Target, an archaeal HEPN domain-containing protein: MIVEKAREWLKKAETDLKVANILIREGIYDYSLFHSQQAVEKYLKAFLTYHNKPFGKTHNIPLLLSLCAEIDQSFEDLLKLDFSILFPLGVTIRYPIGREVTEDEAKEAIEIAEKVREFILRKTG

Starting design, a 90-residue minibinder: MKTYMERFEELFKEVLKEVREKSKEAASEDEKLEAIKKLVAANAAWNVLKKIEKGVDKEEALDKVLSKIGNDESVEAFTKEMVEEQLAAQ

The site combined a helical stretch of the target from P62 to E70, a second around E76, L79 and K80, and a loop from L81 to I85 leading to F87 and P88. The binder faced it with three helices. No structure or binding outcome here was measured; all came from computational prediction. Each candidate was made from the running best, initially the starting design, and compared with it.

The first candidate, K50F, was predicted to bind much more weakly. On the binder's second helix, K50 had only grazed target K80, and with phenylalanine there the binder could not be placed with confidence. So slight a contact did not explain so large a loss.

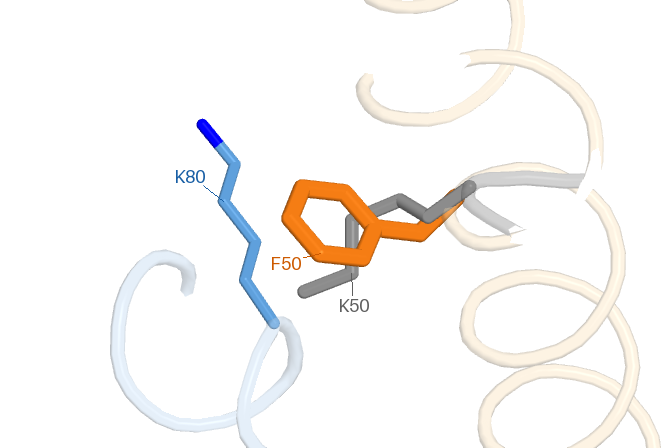
K50F, overlaid on the earlier design's pose, beside target K80, with the old side chain in gray, the new one in orange and target residues in blue. In every panel, a dashed line is a polar contact in that particular model; the description keeps to bonds found in a majority of the models.

K50D also gave much weaker predicted binding and no reliable pose. Aspartate might have been expected to attract target K80, yet it fared like phenylalanine. The lysine may have mattered for the binder's own helix or charge balance.

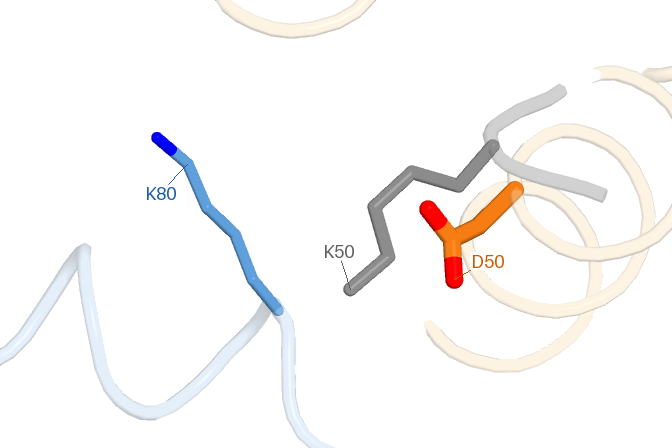
K50D beside target K80.

With V40G, the binder was predicted to bind far more weakly. V40, on the second helix, had rested against target P62, F87 and L89, and the variant had no dependable pose. Glycine removes the side chain and makes a helix more flexible, so it probably both emptied a hydrophobic patch and loosened the backbone.

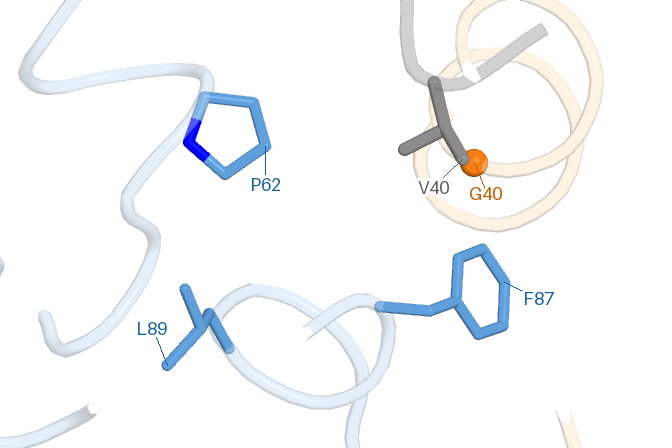
V40G with target P62, F87 and L89.

K13W weakened predicted binding sharply. K13, on the first helix, had lain against target E76, where a positive charge suits the acidic neighbor. Tryptophan is neutral and bulky, either of which could explain why the binder's position became uncertain.

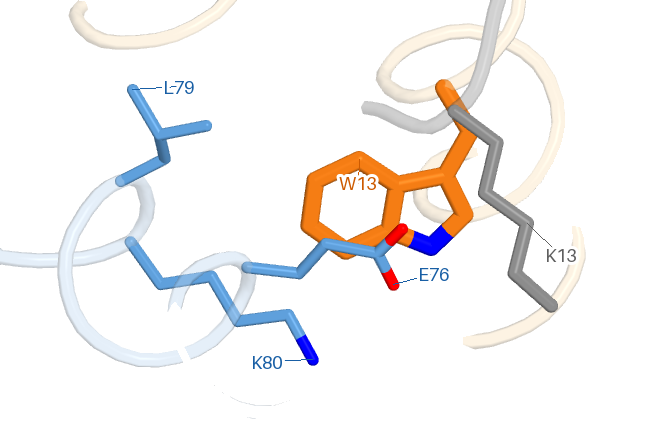
K13W with target E76, L79 and K80.

The L39E candidate was predicted to bind much more weakly. From the second helix, L39 had touched target P62 and L79, two nonpolar side chains. No trustworthy pose emerged with glutamate, plausibly because burying its charge there would cost it water without supplying a partner.

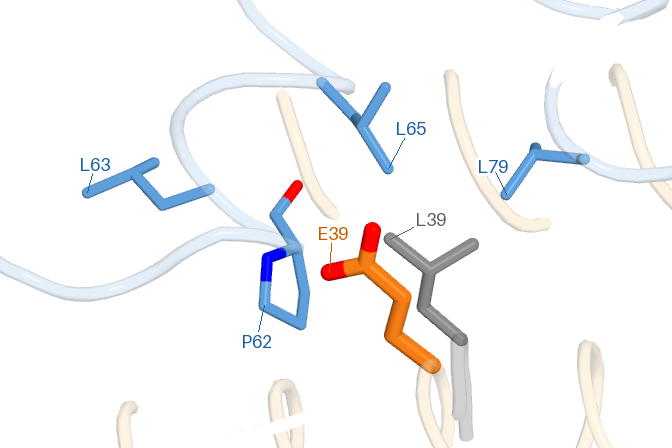
L39E, overlaid on the earlier pose, with target P62, L63, L65 and L79.

For L16K, predicted binding was far weaker. L16 had reached from the first helix to target S66, A69 and L79, spanning two helical stretches of the site. The lysine variant lacked a reliable pose, which suggested that this largely nonpolar surface accommodated a charged tip poorly.

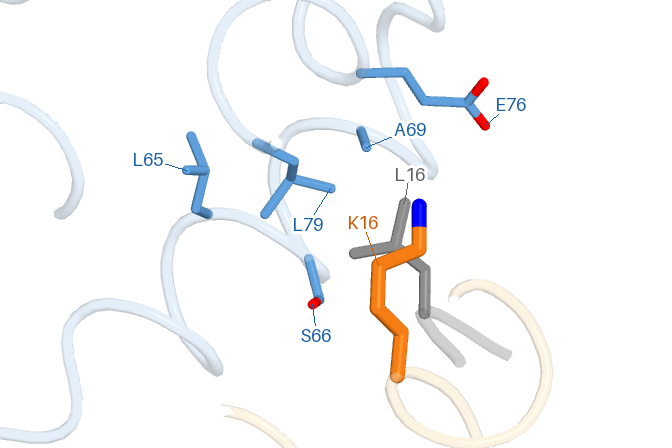
L16K with target S66, A69 and L79.

N43D was predicted to bind much more weakly. N43, on the second helix, had hydrogen-bonded to the backbone of target L79, L81 and F83 while lying against F83 and F87. Aspartate has nearly the same shape, but replaces the amide's hydrogen-bond donor with a negatively charged oxygen. It could not donate to backbone carbonyls, a likely reason why no convincing pose remained.

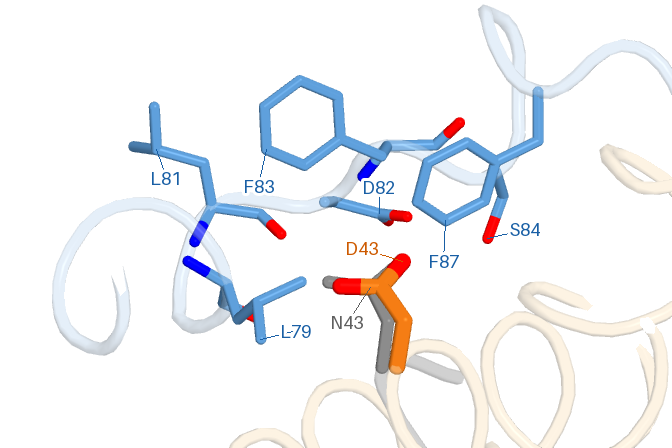
N43D, overlaid on the earlier pose, with target L79, L81, F83 and F87.

R20K left predicted binding about the same. R20, on the first helix, had touched target S66 and E70, whereas lysine touched only E70. The lost contact apparently mattered little, and the starting design remained the running best.

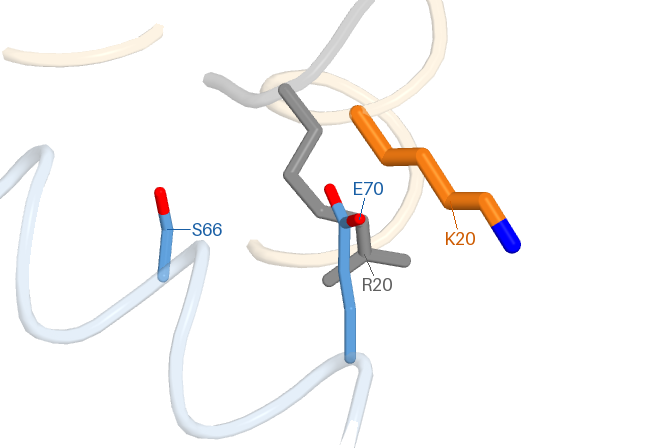
R20K with target S66 and E70.

Substituting K68L produced much weaker predicted binding. K68, on the third helix, had formed salt bridges with target D82 and E108 and leaned on S84 and I85. Leucine offered nothing to the two acids, and the binder no longer had a well-defined placement.

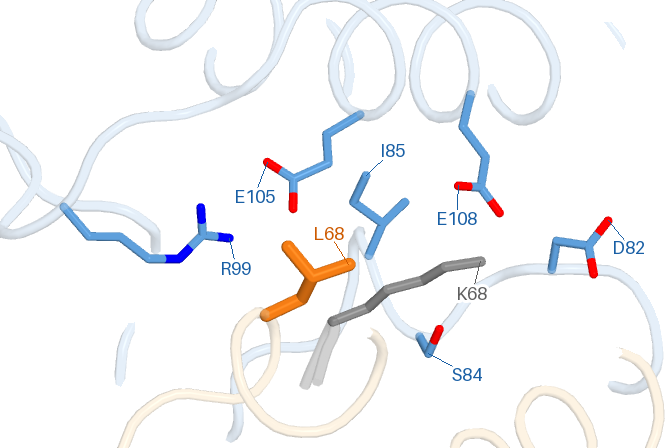
K68L with target D82, S84, I85 and E108.

K68W was predicted to bind far more weakly as well, again without a dependable pose. A large aromatic ring was no better a replacement than leucine, which pointed to the lysine's charge as the likely requirement beside target D82 and E108.

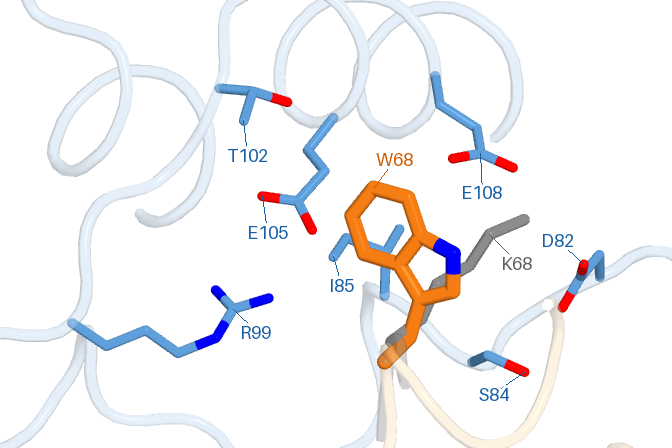
K68W, overlaid on the earlier pose, with target D82, S84, I85 and E108.

The W46Y candidate was predicted to bind much more tightly and became the running best. On the second helix, both tryptophan and tyrosine lay against target K80. Elsewhere, binder I36 lost contact with target L63, and binder L39 with target L79. These changes did not account for the gain, although the smaller ring may have fitted more comfortably along the lysine.

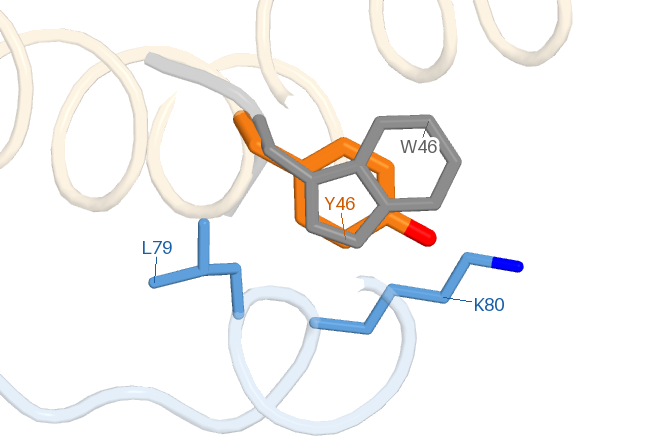
W46Y with target L79 and K80.

R20G made no appreciable difference to predicted binding and was not kept. In the running best, R20 had hydrogen-bonded to the backbone of target S66 and touched S66 and E70. Glycine bonded to S66 through its own backbone, and binder L16 gained a similar bond. These may have compensated, or the arginine may simply have contributed little.

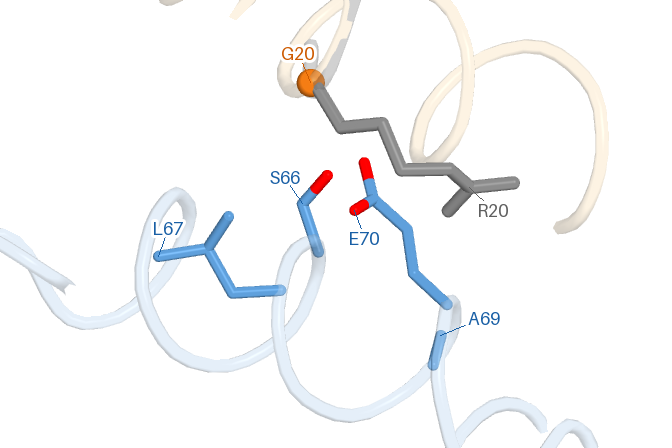
R20G with target S66 and E70.

With Y46Q, predicted binding became much weaker. Glutamine still touched target K80 and added hydrogen bonds to the backbone of L79 and K80. Binder N47 gained a bond to target D82, and binder I36 and V40 gained contacts, while binder V19 left target L63 and binder R20 lost its bond to S66. The extra hydrogen bonds seemingly could not replace the tyrosine ring.

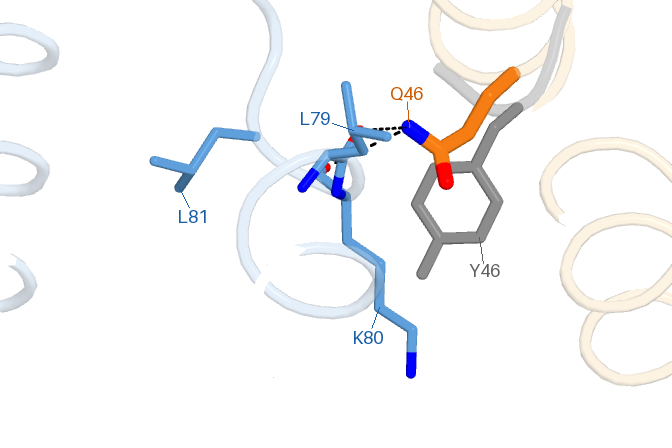
Y46Q with target L79 and K80.

L33Q was predicted to bind more tightly, and it joined W46Y in the running best. On the second helix, L33 had rested on target T92, whereas glutamine hydrogen-bonded to the backbone of V91. Binder I69 also reached target P88, and binder D72 reached T92. An amide plausibly suited this loop because it could engage backbone groups that leucine could not.

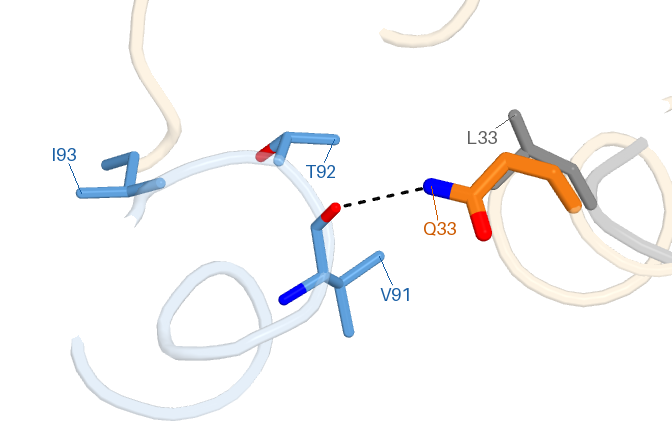
L33Q with target V91 and T92.

The reversion Y46W was predicted to bind much more weakly. Tryptophan kept the contact with target K80 and added a hydrogen bond to its backbone. Binder L16 traded target L65 for A69, but the salt bridge from binder K13 to target E76 disappeared, as did the bond from binder Q33 to target V91. The larger ring may have shifted the whole binder. Tyrosine had now been favored over tryptophan in two backgrounds.

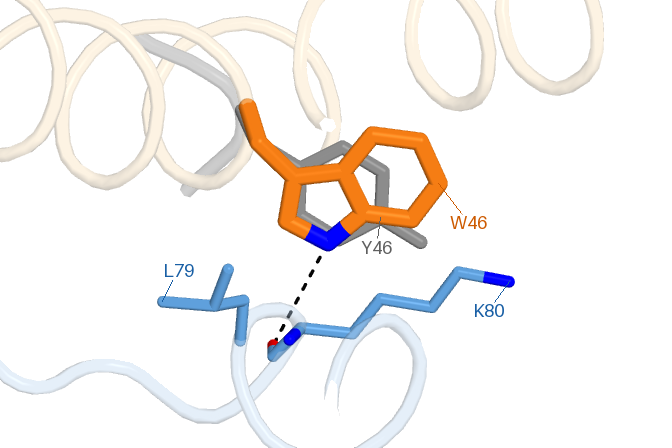
Y46W with target L79 and K80.

L39Y gave far weaker predicted binding. In the running best, L39 had sat against target P62 and F87, and the tyrosine variant could not be placed reliably. Together with the glutamate result, this suggested a snug nonpolar space with little tolerance for bulk or polarity.

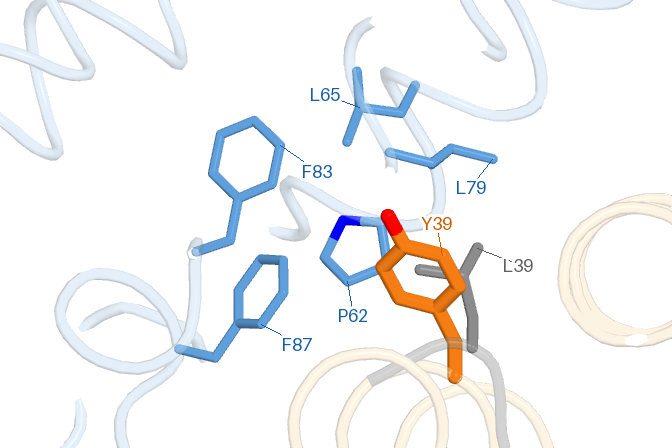
L39Y, with target P62, L79 and F87.

The R20Q candidate was predicted to bind more tightly and was kept. In the running best, R20 had touched only target E70, while glutamine touched S66 and E70 and hydrogen-bonded to the S66 backbone. Binder L16 moved from target L65 to A69, binder L39 moved from target F87 to L79, and binder I36 gained target N60. Binder K50 lost a bond to the backbone of target K80. Since lysine and glycine had changed little, glutamine perhaps offered a better fit, although arginine had made the same backbone bond in an earlier model.

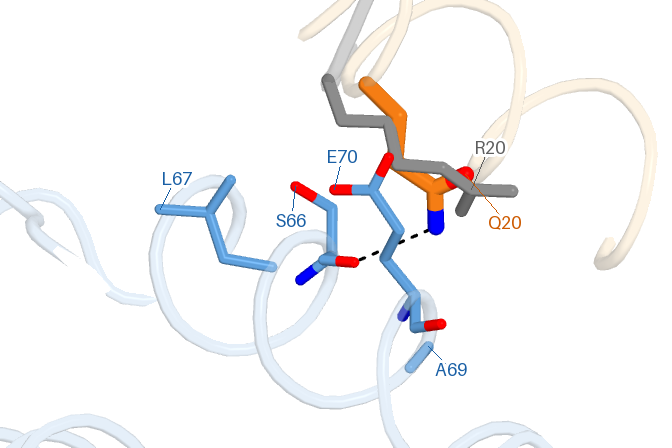
R20Q with target S66 and E70.

The best design overall carried R20Q, L33Q and W46Y. It had a confidently modelled interface and was predicted to bind much more tightly than the starting design.

Final design: MKTYMERFEELFKEVLKEVQEKSKEAASEDEKQEAIKKLVAANAAYNVLKKIEKGVDKEEALDKVLSKIGNDESVEAFTKEMVEEQLAAQ

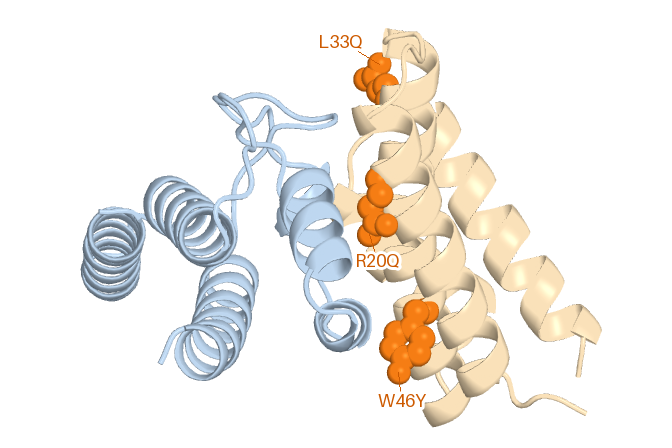
The whole final complex, with the target in pale blue, the binder in pale orange and the side chains that differ from the start as orange spheres.

For this target, the predictions favored a nonpolar center, with binder L16, L39 and V40 covering target P62, A69, L79 and F87. They disfavored charge at binder positions 16 and 39, tyrosine at 39 and glycine at 40. Beside that center, they favored the neutral amide of binder N43 for bonding to the target's backbone, and tyrosine at 46, over tryptophan or glutamine, against target K80.

Around the edge, the predictions favored keeping binder K13 beside target E76 and binder K68 beside target E108 and D82, and avoiding hydrophobic replacements for either. Binder K50 was also best left alone, for reasons its contacts did not reveal. Glutamine was preferred at the tolerant binder position 20 and at 33, although the bond from Q33 to target V91 was not seen in the final model. Added hydrogen bonds alone were a poor guide to tighter predicted binding, and side-chain size and charge appeared to matter at least as much.